# Shaping a minibinder against AdaA

How can a small helical protein cover a surface that mixes oily side chains with charged ones? Nonpolar groups must fit together without crowding, while any charge taken out of water needs a partner in return. Here that problem is posed by the bacterial bifunctional transcriptional activator/DNA repair enzyme AdaA, and the binder has 86 residues. Every structure and binding outcome below is a computational prediction, not a measurement.

Target sequence: MKRITIDSLSDQFDIPTSTLKRCFKGVYGTTIHHYLKECRINAAKHLLQESDQSILEIANAVGYENGSKFTSAFKEATGVTPSDYRKV

Starting binder: SSDMIRAELPIHLARALEAATARRSEAAGDSEEIRRLKRRLREVISPLVRRMEEARGSLEEVERLFREFVEEGKKLVKKIKAVEAR

The predicted pose of the binder on its target:
């Protein structure tokens, strides 16, 4: 599955981005952006430990187009780089 | 458990889209053709959301259903917009 974006779903369903965000926030108490980031980082943790995929392959698999942005986001969320997380 | 966590995103997005679609479904001034297409959209996408919820234990199945959800929804939205532009 290609990376899911709020803007692409909003466009495909012809629903204002603000409306989509309100429906999500009303259900789950957090913004879609924050939720997506958490889901992507959690998925990356599992792939780092359970696969031999490269850091770039994992970044693409969880929806980052840029390995550098993935590495920065991962370190911000977990305190360590993806490479360090994968080490014993 | 990793698959269950990763499956939650598409399910939650589909639920939000379903809710947003329902909120905009009945607009004053819609032609009968537009009303039928909006009803068809809801009737196509709601069962897919229920099927995703039932498949929560399988990321592959949820992702397949989510792709179907997006493709079917997109197709009907395009038809609605085409009729509105006439």
């Amino acid at each position: 599955m290609k990376r899911i974006t709020i803007d692409s779903l909003s466009d495909q369903f012809d629903i204002p981005t603000s409306t989509l965000k309100r429906c999500f926030k009303g259900v789950y108490g957090t913004t879609i952006h924050h939720y997506l980031k958490e889901c992507r980082i959690n998925a990356a943790k599992h792939l780092l430990q359970e696969s031999d995929q490269s850091i770039l392959e994992i970044a693409n698999a969880v929806g980052y187009e840029n390995g550098s942005k993935f590495t920065s986001a991962f370190k911000e969320a977990t305190g360590v780089t993806p490479s360090d997380y994968r080490k014993v | 458990s990793s698959d269950m966590i990763r499956a939650e995103l598409p399910i939650h997005l589909a639920r939000a889209l379903e809710a947003a679609t329902a909120r905009r479904s009945e607009a004053a001034g819609d032609s009968e053709e537009i009303r039928r297409l909006k009803r068809r959209l809801r009737e196509v996408i709601s069962p897919l959301v229920r099927r995703m919820e039932e498949a929560r234990g399988s990321l592959e199945e949820v992702e397949r259903l989510f792709r179907e959800f997006v493709e079917e929804g997109k197709k009907l939205v395009k038809k609605i917009k085409a009729v509105e532009a006439r």

Each mutant is made from the running best, initially the starting binder, and compared with it. Mutations carry forward only when the mutant becomes the running best. AdaA residues are always marked as the target's; all others belong to the binder.

## Helix 1 and the target surface

Q: Suppose we introduce I5L/L9P. What happens to binding?

A: Predicted binding decreases. Neither this mutant nor the start can be placed reliably on the target, so contacts offer no explanation. Proline lacks the backbone hydrogen-bond donor that a helix uses and may disturb helix 1, but its effect cannot be separated from that of I5L.

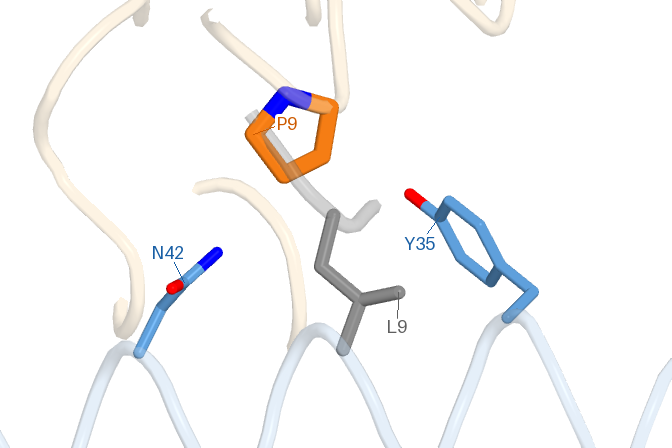
L9P near target Y35 and N42, with the earlier binder laid onto the new pose, the old side chain gray, the new one orange and target residues blue. The close-ups each come from a single predicted structure, whose polar contacts are dashed; the text counts only contacts that most of the models share.

Q: Is H12A/R23E an upgrade over the running best?

A: Yes, it is a large predicted upgrade and becomes the running best. The binder now has a well-defined position: A12 nestles against target F24, Y28 and Y35, and E23 forms a salt bridge with target R22. Alanine plausibly fits where histidine is too bulky, and glutamate attracts a charge that arginine would repel, though the pair shares the credit.

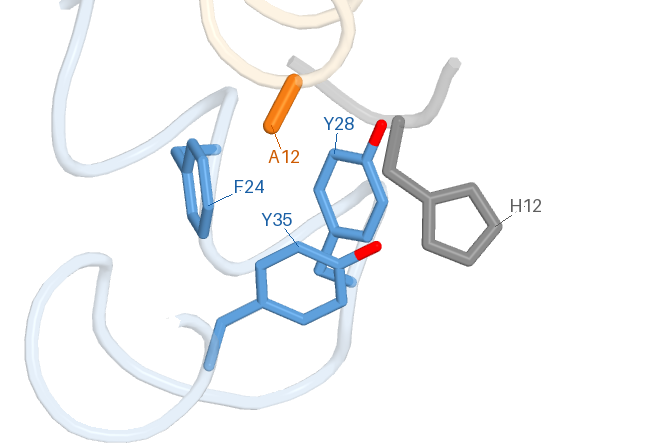
H12A beside target F24, Y28 and Y35.

## The edges of the site

Q: Does I5V/T21Q/R67D improve recognition of the target?

A: Yes, modelled recognition improves, making this the running best. Position 5 shifts from target A43 and V62 to target R40. Q21 rests against target I15, which the shorter threonine only grazes, and D67 on helix 3 brushes target M1 and K2. S2 gains a backbone hydrogen bond with target A61, while R24 leaves target I15. No single mutation can claim the gain.

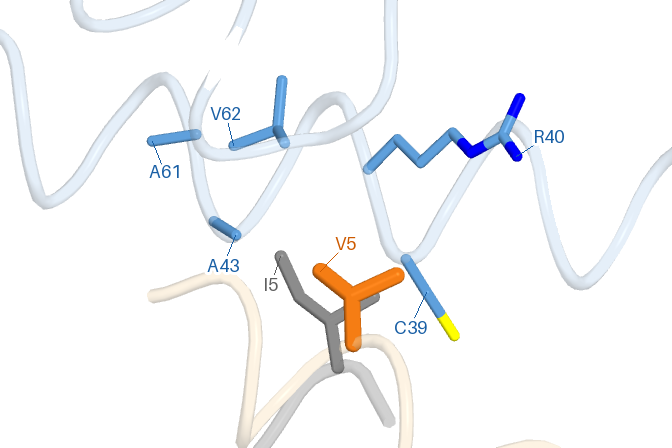
I5V among target C39, R40, A43, A61 and V62.

Q: Could you tell me whether R24N/E63W improves affinity?

A: No, predicted affinity drops. R24 hydrogen-bonds to the backbone of target D14, whereas asparagine, perhaps too short, finds no lasting partner. Position 63 trades target M1 for target I4. The S2 hydrogen bond and the contact of P10 with target I4 also disappear.

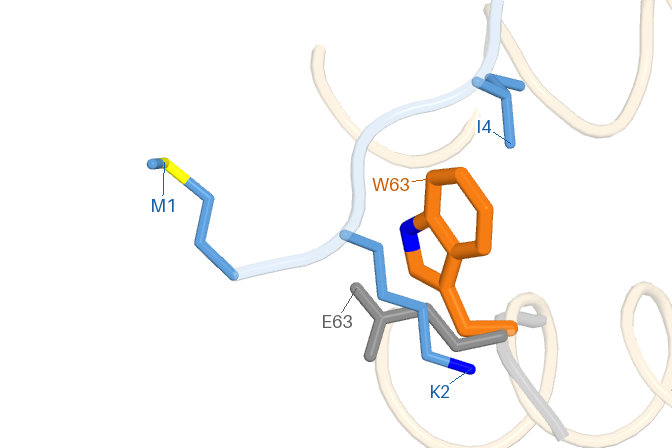
E63W near target M1, K2 and I4.

Q: How does predicted affinity change with A20V/E23H?

A: It falls. V20 keeps alanine's contacts with target I15 and C23 and adds target T19, but H23 gives up the salt bridge to target R22. The missing charge pair is a plausible cause, although the S2 hydrogen bond goes too.

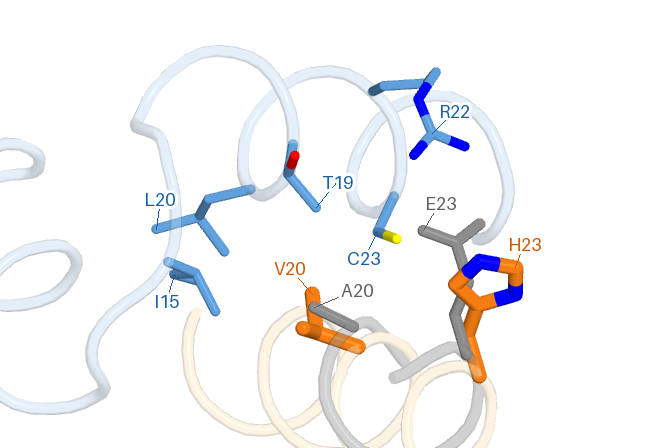
A20V/E23H with target I15, T19, R22 and C23.

## The central face and helix 3

Q: What happens to binding if we introduce A12P/A16G/F69L?

A: Predicted binding decreases sharply, and no reliable complex emerges. In the running best, A12 and A16 both lie against target F24, and F69 meets target F13. Proline and glycine each tend to destabilize helices, so they may undermine this face of helix 1; losing the ring of F69 could also matter.

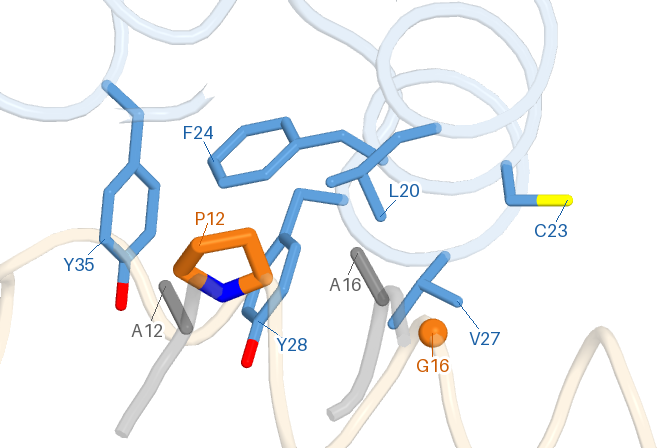
A12P/A16G overlaid on the earlier pose, near target F24, Y28 and Y35.

Q: Is A20F/G73A/V77F an upgrade for binding?

A: No, it is predicted to be a sideways move, and the running best stays. F20 adds target T19, A73 sits more fully against target F13, and F77 adds target I15. Meanwhile A12 loses target F24 and Y28, so gains at these positions may be offset at the center.

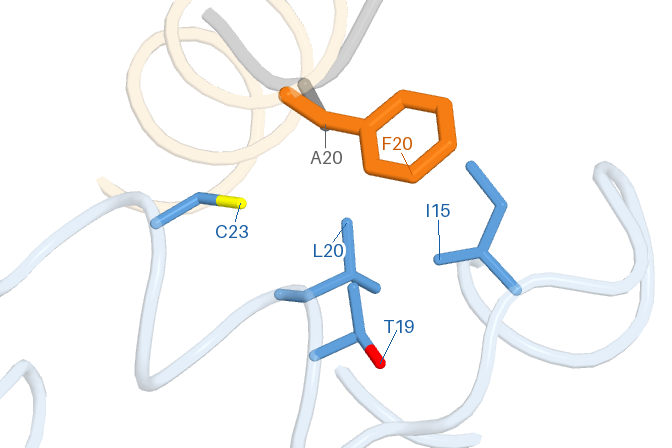
A20F beside target I15, T19, L20 and C23.

Q: Does G73M/K81Y confer better recognition?

A: No, modelled recognition worsens greatly. M73 presses on target F13, which glycine hardly reaches, and Y81 adds a hydrogen bond to lysine's contact with target D14. However, F69 loses target F13 and L13 loses target F24. The added bulk may displace existing packing, though the contacts do not fully explain so large a decline.

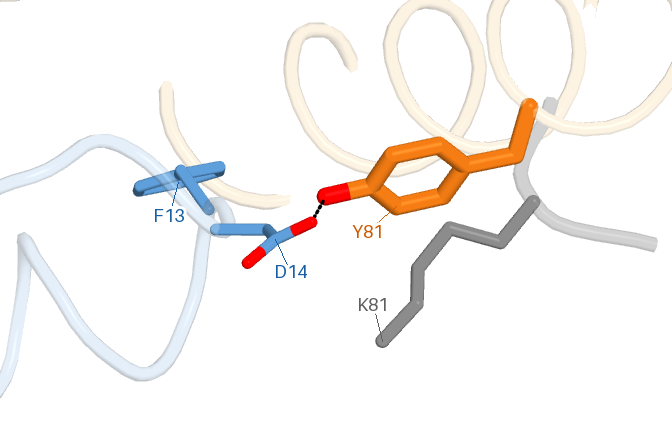
K81Y next to target F13 and D14.

Q: Would you tell me whether L17K/R24L improves affinity?

A: No, predicted affinity drops steeply, and the binder's placement becomes uncertain. L17 normally lies against target F13 and L20, an oily setting where a lysine charge is probably costly. Leucine at 24 also cannot supply arginine's side-chain hydrogen bond to the backbone of target D14.

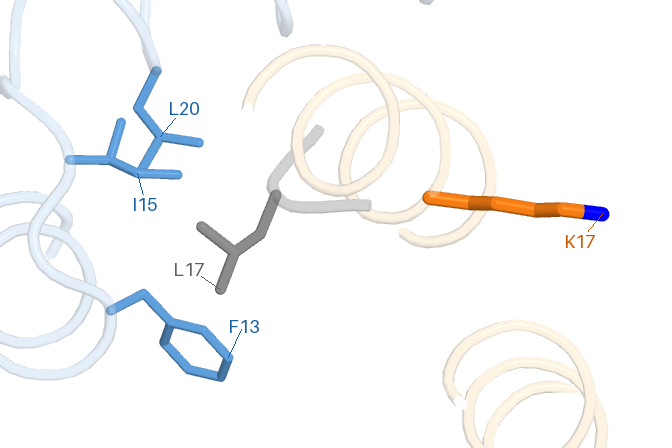
L17K overlaid on the earlier pose, near target F13, I15 and L20.

Q: What change in predicted affinity results from A16S/L17Y?

A: It falls a long way, leaving no dependable binding geometry. A16 and L17 normally cover target F24, F13 and L20 between them. Both mutations bring a hydroxyl to this nonpolar patch, and tyrosine adds bulk, so polarity, crowding or both could be responsible.

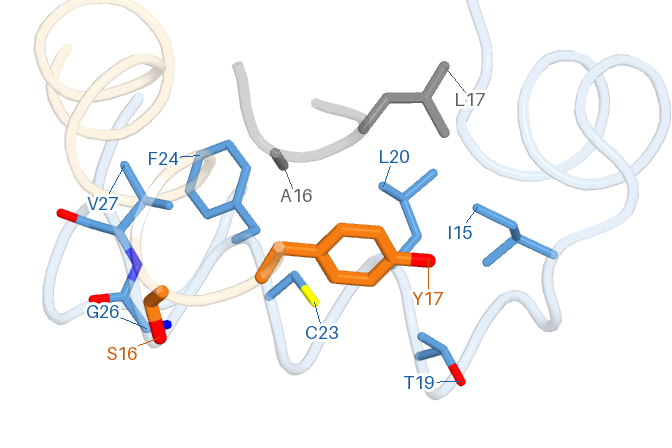
A16S/L17Y overlaid on the earlier pose, near target I15, L20, C23 and F24.

Q: Suppose we make E23I/R24E/F66Q. What happens to binding?

A: Computed binding decreases severely, with no trustworthy placement. Isoleucine cannot form the salt bridge with target R22, and E24 puts an acid where arginine meets the backbone of acidic target D14. Polar glutamine replaces a ring that covers target M1, I4 and L9. Any of these could contribute.

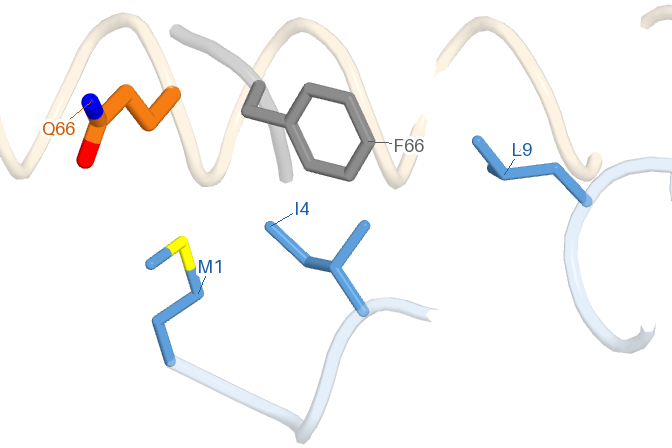
F66Q overlaid on the earlier pose, near target M1, I4 and L9.

## Along helix 1

Q: Is I11L an upgrade over the running best?

A: No, it is a predicted downgrade. Either side chain merely skims target Y28, so the local contacts do not explain the result. Elsewhere, R15 gains a hydrogen bond to target Y28, but S2 loses its bond to target A61, and E84 approaches the like charge of target D14.

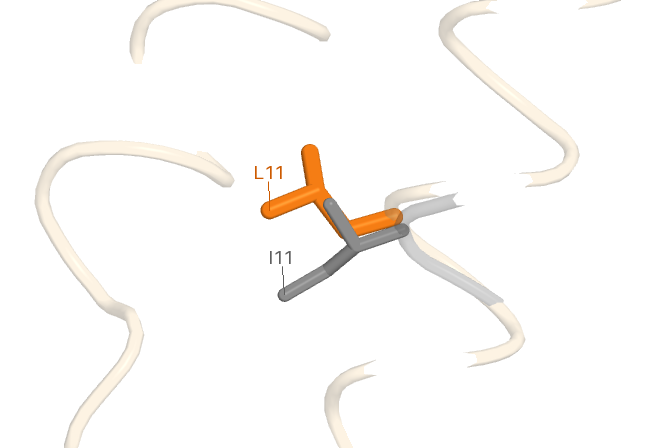
I11L, with no target residue near enough to draw.

Q: Does E23Y improve recognition of the target?

A: No, predicted recognition worsens. Tyrosine only brushes target T19, and the salt bridge with target R22 is gone. Because this mutation comes alone, it is the clearest evidence that the negative charge at 23 is useful.

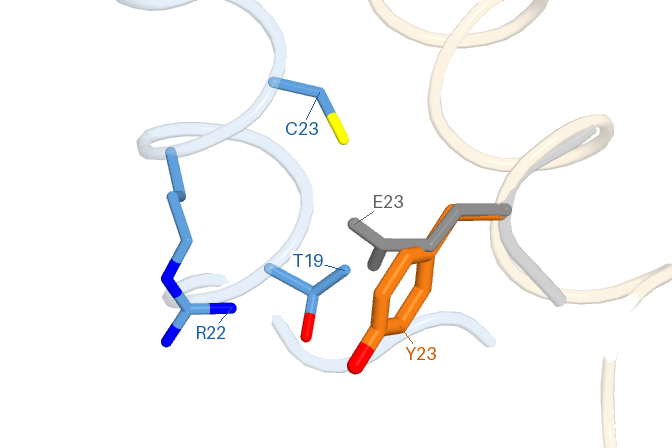
E23Y beside target T19, R22 and C23.

Q: Can you say whether A16W improves affinity?

A: No, predicted affinity drops drastically, and the binder no longer docks convincingly. Alanine's methyl group sits directly against target F24. The helix probably approaches too closely here to leave room for tryptophan, however hydrophobic it is.

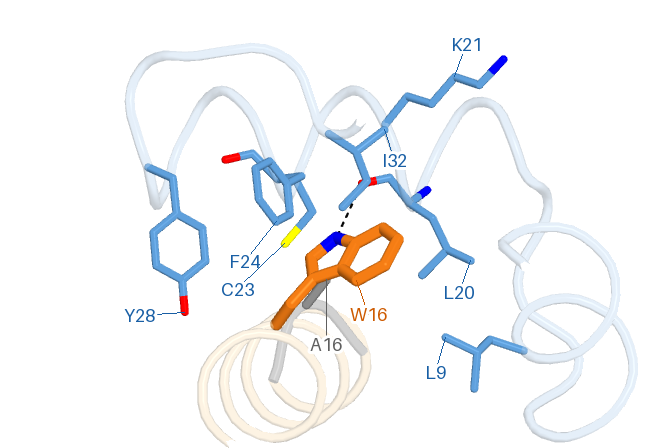
A16W overlaid on the earlier pose, among target L20, C23, F24 and Y28.

Q: How does predicted affinity respond to P10L?

A: It rises, and this mutant becomes the running best. Position 10 moves from target I4 to target M1, and Q21 gains a hydrogen bond to the backbone of target F13. Leucine may make helix 1 more regular while keeping a nonpolar contact. The gain comes even though E8 loses target Y35 and C39, and E84 nears acidic target D14.

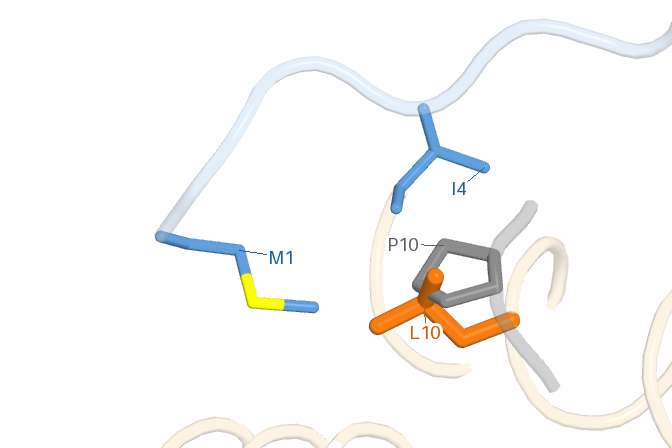
P10L next to target M1 and I4.

Q: What happens to binding with A12I/Q21V?

A: Predicted binding decreases greatly. I12 meets the same aromatic residues as alanine, but L13 loses target F24, suggesting that the larger side chain nudges the helix outward. V21 keeps some packing on target F13 but loses target I15 and glutamine's hydrogen bond. R24 also loses its bond to the backbone of target F13 and its salt bridge with target D14.

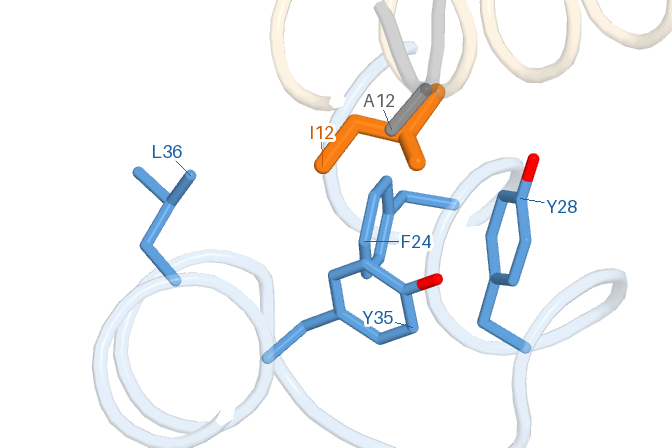
A12I among target F24, Y28, Y35 and L36.

Q: Is R6Y/V77L an upgrade for binding?

A: No, the prediction is a sideways move, so neither mutation is kept. Position 6 exchanges target M1 for target R3 and a hydrogen bond to the backbone of target I4, while L77 meets target F13 as valine does. A20 and Q21 both lose target I15, and Q21 loses its hydrogen bond, perhaps cancelling the gains.

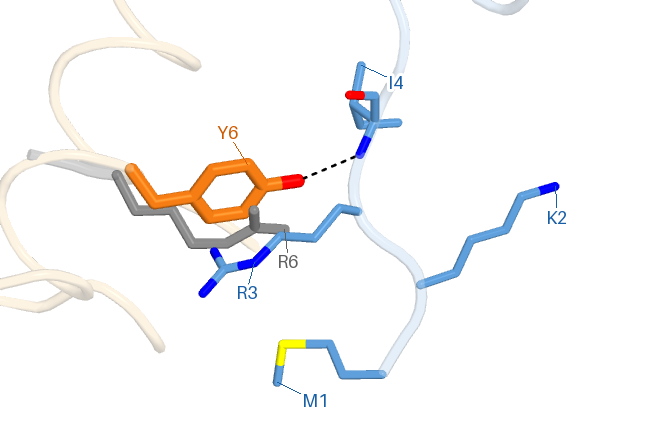
R6Y near target M1, K2, R3 and I4.

Q: Does A20E confer improved recognition?

A: No, modelled recognition is far worse. E20 keeps target C23 but loses target I15, Q21 loses target I15 and its hydrogen bond, and the salt bridge from E23 to target R22 breaks. Since a mutant containing the larger F20 holds level, charge is a likelier problem than size.

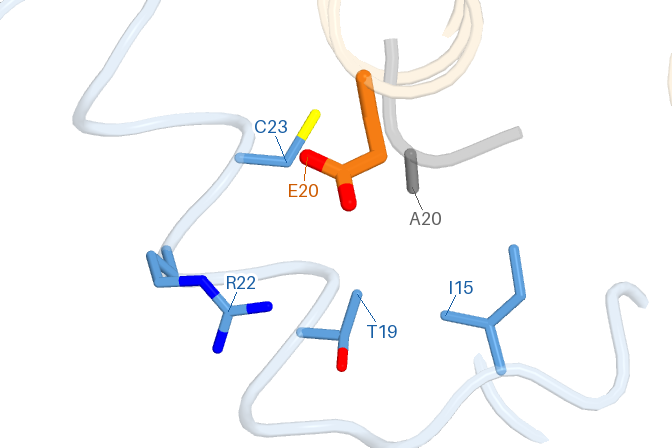
A20E beside target I15, T19, R22 and C23.

## The whole interface

The best design overall is the P10L mutant, which carries I5V/P10L/H12A/T21Q/R23E/R67D relative to the start. It is predicted to bind far better than the starting binder, with a confidently modelled interface.

Final binder: SSDMVRAELLIALARALEAAQAERSEAAGDSEEIRRLKRRLREVISPLVRRMEEARGSLEEVERLFDEFVEEGKKLVKKIKAVEAR

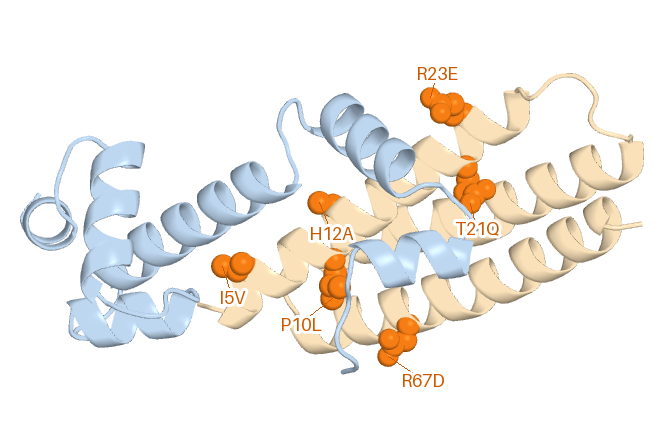
The final complex, with the target pale blue, the binder pale orange and side chains that differ from the start as orange spheres.

The predictions favor a closely fitting, nonpolar face on helix 1. Alanine suits position 12, against target F24, Y28 and Y35, and position 16, against target F24. L13 and L17 cover target L9, F13, L20 and F24 between them. Position 20 appears to need a nonpolar side chain, with some latitude in size, and leucine is preferred to proline at 10. On helix 3, F66 covers target I4 and L9, and F69 and V77 meet target F13, although none of these is tested alone.

Around this core, the predictions favor matched polar partners: glutamate at 23 for target R22, glutamine at 21 for the backbone of target F13, and arginine at 24 for target D14. Of these, only E23 is supported by a single mutation.

They disfavor great bulk at 16, a negative charge at 20 and loss of the acid at 23. Combined mutations also caution against proline or glycine in the contact helix, larger side chains at 12, and polar ones at 17 or 66. Extra contacts offer little predicted benefit when they come at the expense of the central packing.